User: Which surface does this minibinder cover on its target, a DUF985 domain-containing protein from Candidatus Amesbacteria?

Target, possibly one domain of the protein: MGVERGSSPLESFEWEGQVEPVSYVTTENVAPGVRCEVYTFVNDPTTKDLGIIFVEPGHATPRQRVLQGEVTYEGYISGEGVKLEIVRKDGSMVTLLAQSGLAVAVMVGDIMQWRAGANSPLKAFEVCFPPYAEGRYETVE

Starting binder: MPFLVAQKPKSYEELAEEVKKKGKVAIEIYDEELKVWVPALAEFLKNGEPDFEITSSNGKIYSLKHDDHGIEELEKLLKN

The two are predicted to dock like this:
């Protein structure tokens, strides 16, 4: 636990052509093999927040339906053989295969899951508008 | 300019305006082989505005000219 907090805090995050300062808040253990480093955007703390998601090889995030918020952005940072799978409210599917530099909007009613490859850890980001609050997601089967 | 968020443009013209403004635009396209939407990167062909090169996150590359055929092909990719 302590090693994780001390080893990798970001001070900025680059996305959508902007470099924005961020401040580490905490690390949450989300599920077996899944943790999320939570950050605030220093200059914009009430509009959005940042999560850096780490998934151990062979593990996946829980499948989660988005229940609230304006929008959630999910993007791939690193990992081999990784996948983001989204089931939209209308039943259509979006898949982001391991390609850096792209992110996808996830809307209320969508179900999402990140999965690491069998032999490679996954690193991904999540930007929530507004910032995450308890009740944003529900785990589904 | 990393981590571009995929958009869902409604037309060839809408995409062309975004690419002209931004240079590169992430979009969602439908992959008929995989039967899923995938993020892709759209940009103009070099010296070929408003013709597109669209590189899918699954590795497929599409070259679209601004004519009736290219407009129809883009509409299929966008499932408009």

Advisor: It covers several largely hydrophobic strands and an adjoining loop. In the binder's N-terminal loop, F3 nestles among target F13, W15, I77, G101 and F125. The binder's second strand pairs with target M93 and T95, while E28 on its first strand forms a salt bridge with target R88. All structures and binding outcomes here are predictions from a modelled interface, not measurements.

User: What do F3Y, V5T and S57K do?

Advisor: Predicted affinity is far lower, so the start remains the working design. These loop mutations add hydroxyls at the hydrophobic F3 site and where V5 meets target W15, E16 and Y73, plus a charge near target Q99. Burying polar groups may be costly, but the mutant has no reliable pose to inspect.

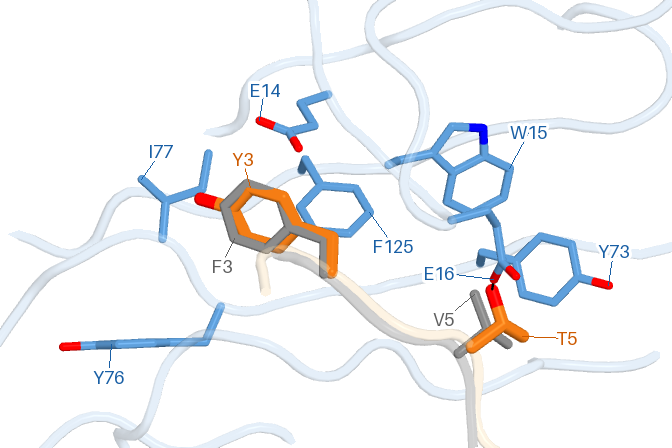
F3Y and V5T, with old side chains gray, new ones orange and target residues, including W15, Y73 and F125, blue. Throughout, dashed lines are the polar contacts of just the one model drawn; a bond that most other predictions lack is treated as absent in the text.

User: How about P2K with W37Y?

Advisor: The pair is predicted to be harmless, with no clear gain, and is not kept. Binder position 2 moves from target E14 to G17. On the second strand, tyrosine trades packing against target M93 for S92 but preserves the backbone pairing, which may explain the tolerance.

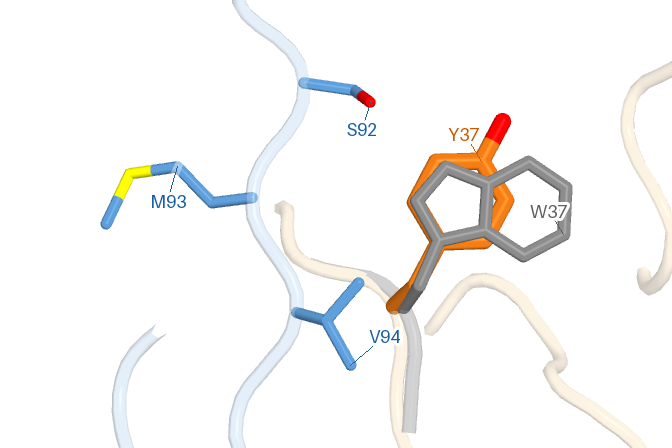
W37Y beside target S92, M93 and V94.

User: And P2K with F3W and L4F?

Advisor: Predicted affinity increases, and this becomes the working design. Binder W3 keeps target I77, G101 and F125, gives up F13, W15 and E16, reaches Y76 and hydrogen bonds to the E14 backbone. Binder F4 adds packing against target G101. Tryptophan's broad ring and hydrogen-bond donor plausibly suit this site, though the mutations share the credit.

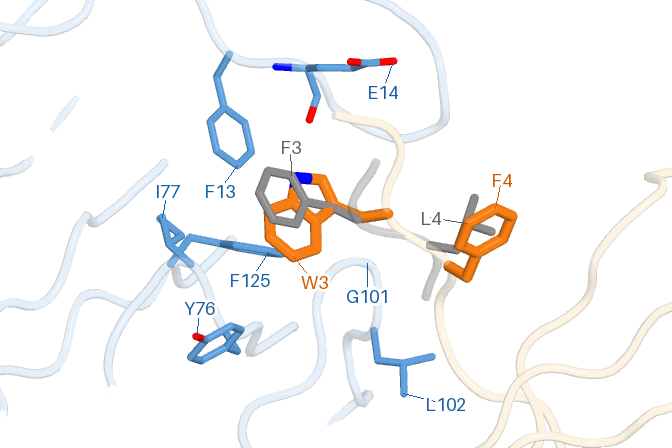
F3W and L4F near target E14, Y76, I77, G101 and F125.

User: What happens with V5I and E28W?

Advisor: The mutant underperforms badly in silico and is dropped. Binder I5 adds contact with target W15, and W28 reaches target V104, but the salt bridge to R88 disappears. Extra hydrophobic packing may be a poor exchange for that charge pair.

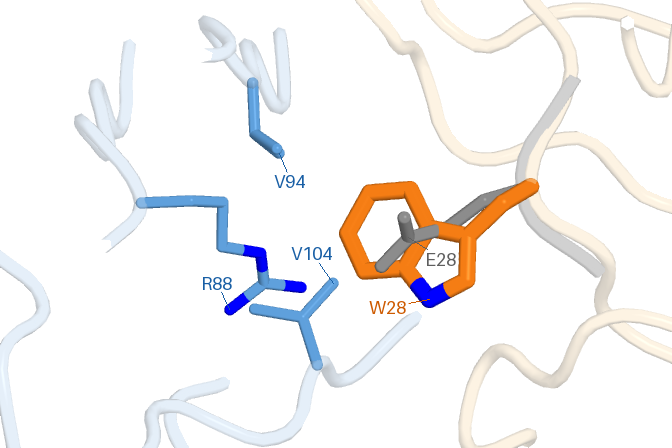
E28W with target R88, V94 and V104.

User: What of V36D and L41M, on the second strand?

Advisor: They are predicted to destabilize the complex greatly. Binder D36 still lies against target M93 and adds hydrogen bonds to V94 and T95, while M41 only grazes target L102, where leucine packs. Stripping water from aspartate, or the looser packing, could outweigh the new bonds.

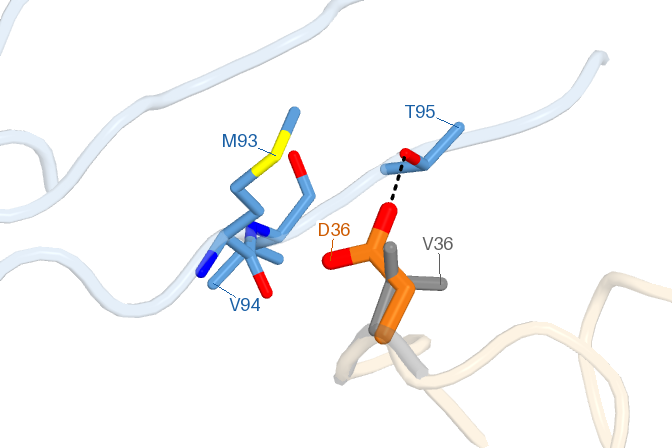
V36D alongside target M93, V94 and T95.

User: How do L34K and P39I fare?

Advisor: Predicted affinity is far higher, and both join the working design. On the second strand, I39 retains target V94, L96 and V104, adds L102 and forms a backbone hydrogen bond with T95. Isoleucine has the backbone NH that proline lacks, so it probably extends the strand pairing. Binder loop position 34 makes no lasting contact either way, though its contribution cannot be separated.

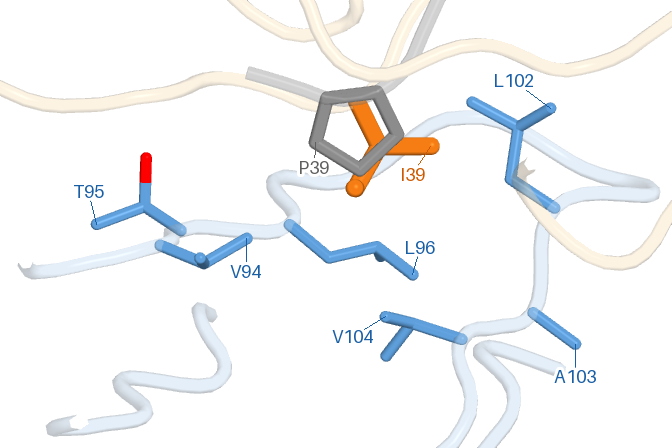
P39I among target V94, T95, L96, L102 and V104.

User: What about M1E, K2E and L41F?

Advisor: Predicted affinity decreases sharply, so the working design stands. Binder F41 spreads onto target Q99 and G101, but position 1 loses its packing on target S100, I39 loses target V104, and W37 and S57 give up hydrogen bonding. The larger ring may disturb its neighbours, or the acidic terminus may be unwelcome near target E14.

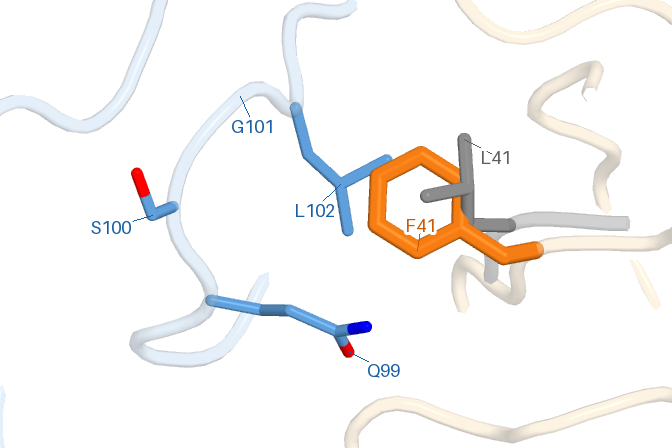
L41F by target Q99, S100, G101 and L102.

User: And A6I, E28F and L41M together?

Advisor: They are predicted to be very harmful, and the binder cannot be placed with confidence. Phenylalanine cannot replace the salt bridge to target R88, and isoleucine might crowd the spot where binder A6 bonds to the backbone of target A103.

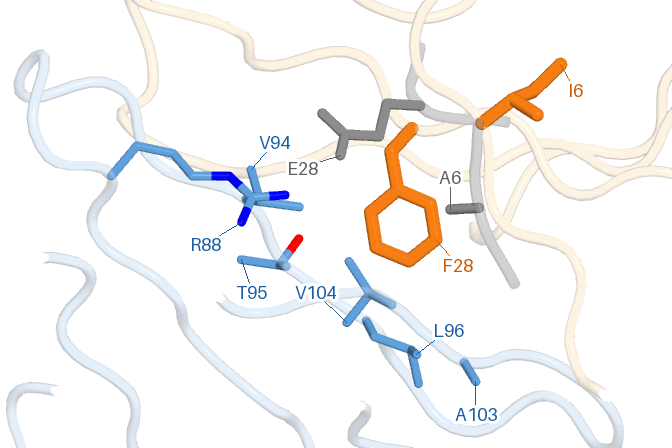
E28F and A6I laid onto the earlier pose, near target R88, V94, A103 and V104.

User: What comes of W3F with V36T?

Advisor: Predicted affinity is much lower. Binder F3 stays in the hydrophobic site but loses target Y76 and the hydrogen bond to E14. Binder T36 swaps packing on target M93 for a bond to its backbone. Either loss could matter.

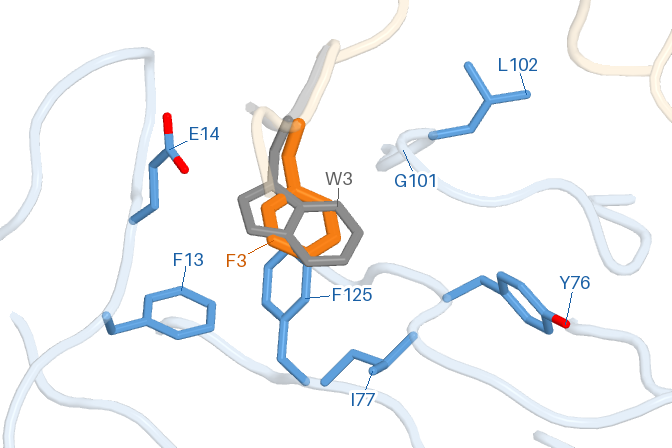
W3F amid target F13, E14, Y76, I77 and F125.

User: How does A26V with S57H compare?

Advisor: It underperforms by a wide margin in silico, with no trustworthy pose. In the working design, first-strand A26 just brushes target L102, while S57 tucks against target L97 and Q99 and hydrogen bonds to both. One or both sites may lack room for more bulk.

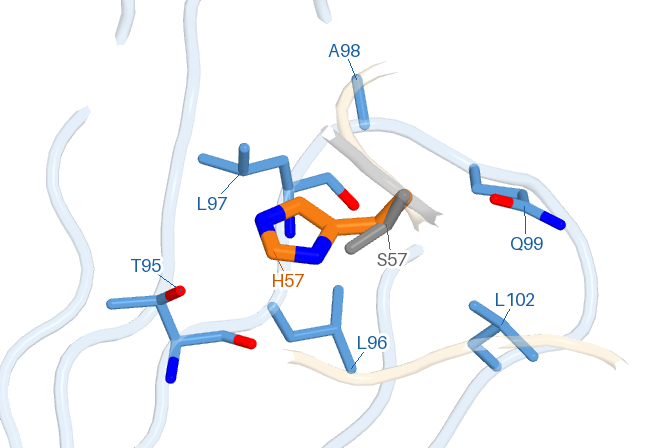
S57H superimposed on the earlier pose, beside target L97, A98 and Q99.

User: What do K2P, W3F and L41I give?

Advisor: Predicted affinity decreases steeply. Positions 2 and 3 revert to their starting residues, removing the ring NH available to target E14, and isoleucine changes the shape facing target L102. The pose is too uncertain for contacts to explain the result.

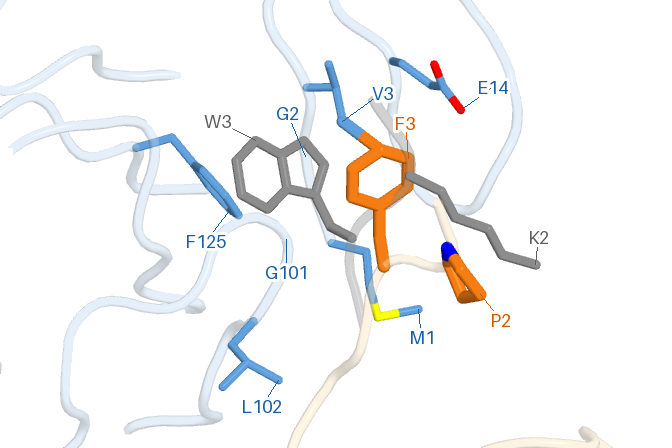
W3F and K2P with target residues including E14, G101, L102 and F125.

User: And W3N with A40V?

Advisor: This pair is predicted to destabilize the complex severely. The binder shifts, and neither N3 nor second-strand V40 holds a steady contact. Hydrogen bonds from binder M1, W37 and S57 also go. Small, polar asparagine probably cannot fill the site that tryptophan occupies.

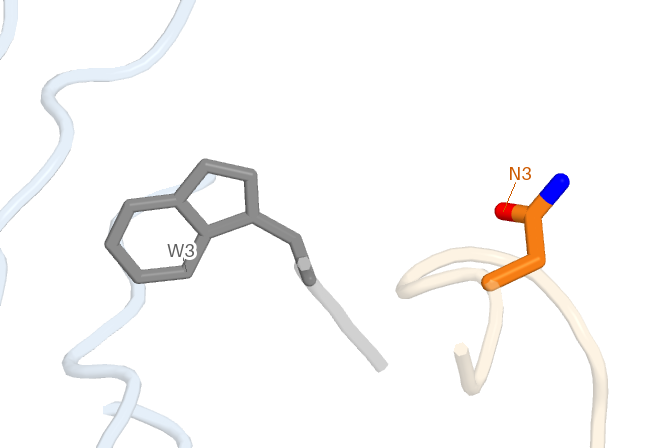
W3N with the old binder laid onto the new pose and no target residue near enough to draw.

User: What is the effect of F4M and V38Q?

Advisor: Predicted affinity is lower. Binder M4 keeps its backbone bonds but packs against target L102 instead of G101, while binder L41 loses L102. Second-strand Q38 gains a hydrogen bond to target T95 as binder W37 loses one. The new contacts may simply displace existing ones.

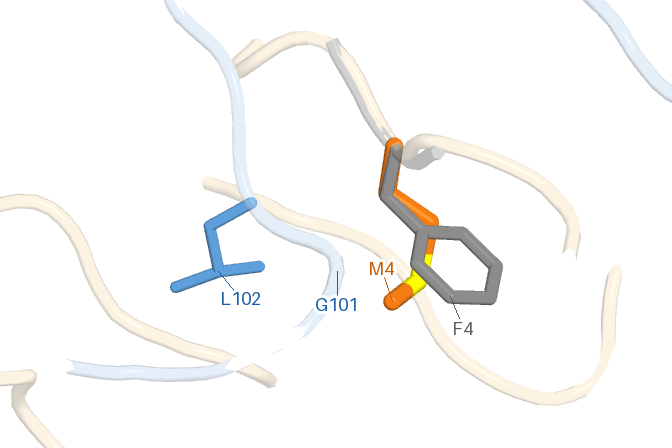
F4M next to target G101 and L102.

User: How about K2A, F4Q and A40G?

Advisor: The combination is predicted to be highly harmful. Binder Q4 keeps the backbone bonds but no longer packs against target G101. Binder G40 loses a light touch on target L102, and neighbouring I39 loses target V94 and its bond to T95. Flexible glycine may loosen the strand, although the mutant does not isolate that effect.

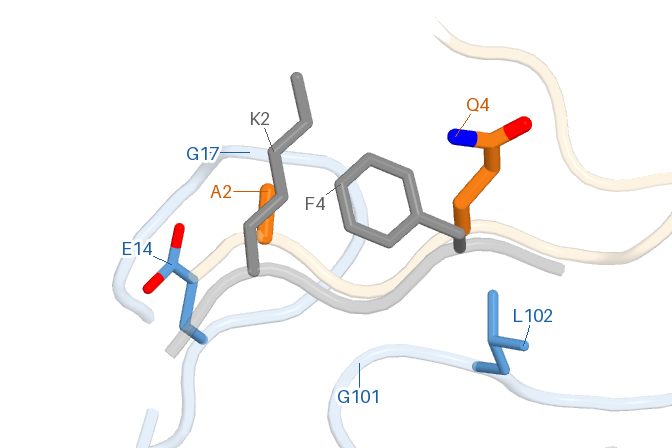
F4Q and K2A near target E14, G17, G101 and L102.

User: What if W3F comes with S57E?

Advisor: Predicted affinity is far lower. Binder F3 lacks tryptophan's contacts with target E14, Y76 and I77. Binder E57 keeps target L97 and reaches L102, but lets go of Q99. A less well filled aromatic site is a plausible cause, as is the altered hold on the target loop.

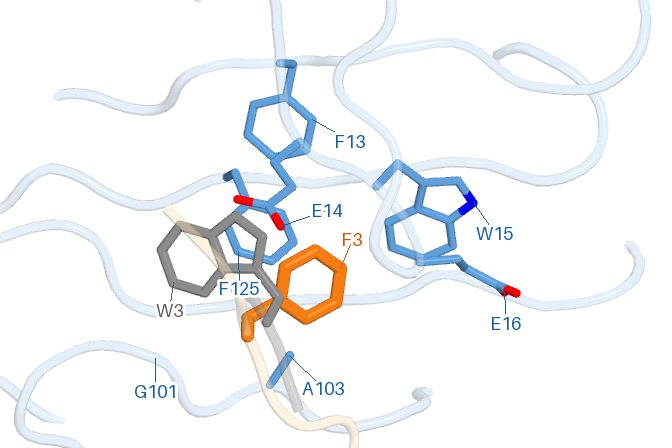
W3F with target F13, E14, W15, G101 and F125.

User: And A6K with E28M?

Advisor: The mutant strongly underperforms in silico and yields no dependable pose. Methionine removes the charge that pairs with target R88, and lysine puts a long, charged side chain where the binder loop runs along target A103. Either might disrupt the fit.

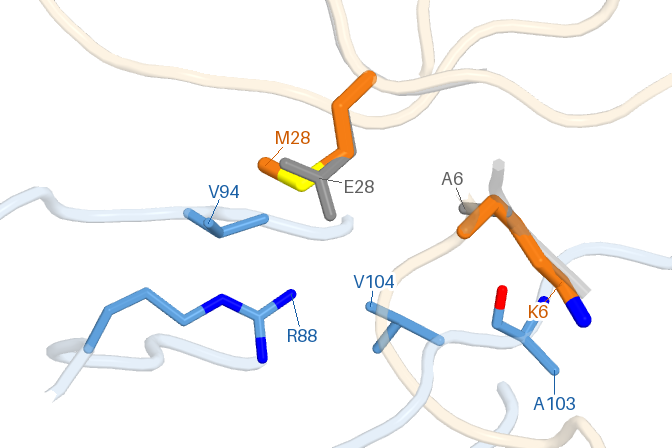
A6K and E28M placed on the earlier pose, with target R88, V94, A103 and V104.

User: What does K2E with W37Y do?

Advisor: Predicted affinity decreases, and neither mutation is kept. Binder E2 gains a backbone hydrogen bond to target E14. Binder Y37 preserves the strand pairing but trades packing on target M93 for S92 and loses an additional bond to T95. Since W37Y is tolerated alongside P2K in the starting design, repulsion between binder E2 and target E14 may contribute, though the backgrounds differ.

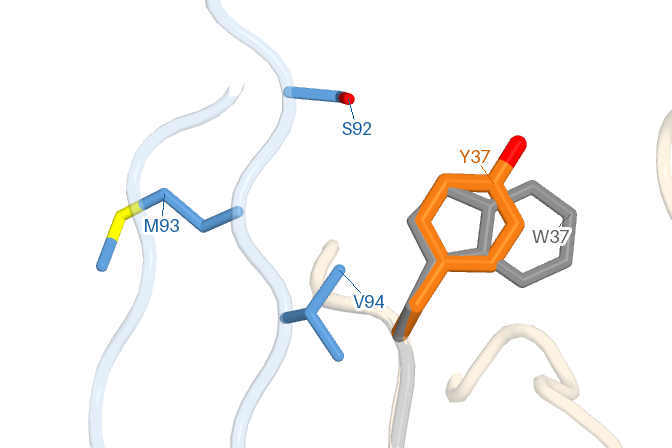
W37Y against target S92, M93 and V94.

User: Which design comes out best overall?

Advisor: The working design carrying P2K, F3W, L4F, L34K and P39I does. Its predicted affinity is far higher than the start's, and its interface is modelled with confidence.

Final binder: MKWFVAQKPKSYEELAEEVKKKGKVAIEIYDEEKKVWVIALAEFLKNGEPDFEITSSNGKIYSLKHDDHGIEELEKLLKN

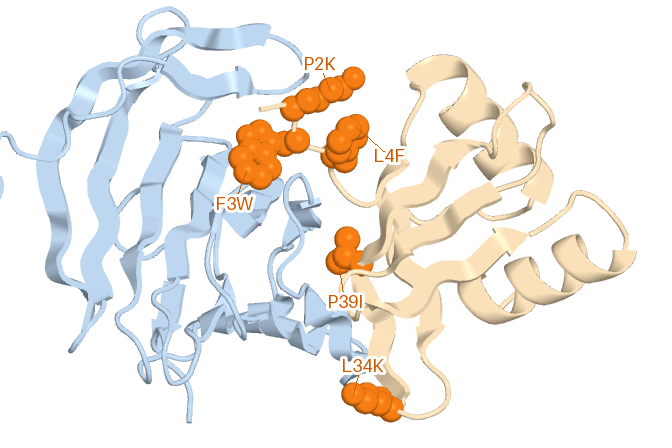
The whole final complex, with the target pale blue, the binder pale orange and side chains that differ from the start as orange spheres.

User: So what does this target want from a binder?

Advisor: The predictions favor backbone pairing supported by hydrophobic packing, though every mutant combines changes, so individual preferences are inferences. In the binder's N-terminal loop, they favor tryptophan at 3, filling the site around target F13, Y76, I77 and F125 and bonding to E14. Beside it, aromatic F4 and small A6 hold the target backbone at G101 and A103, and binder V5 covers target Y73.

On the binder's second strand, they favor nonpolar V36 and W37 against target M93, isoleucine at 39 to pair with target T95 and cover V94, L96, L102 and V104, and leucine at 41 against target L102. Acidic E28 facing target R88 and small, polar S57 beside target L97 and Q99 complete the interface.

The predictions argue against shrinking binder position 3, removing the charge at 28, enlarging 6 or 57, replacing A40 or L41, and making the N-terminus acidic. A new contact tends not to raise predicted affinity when it costs established packing or strand pairing.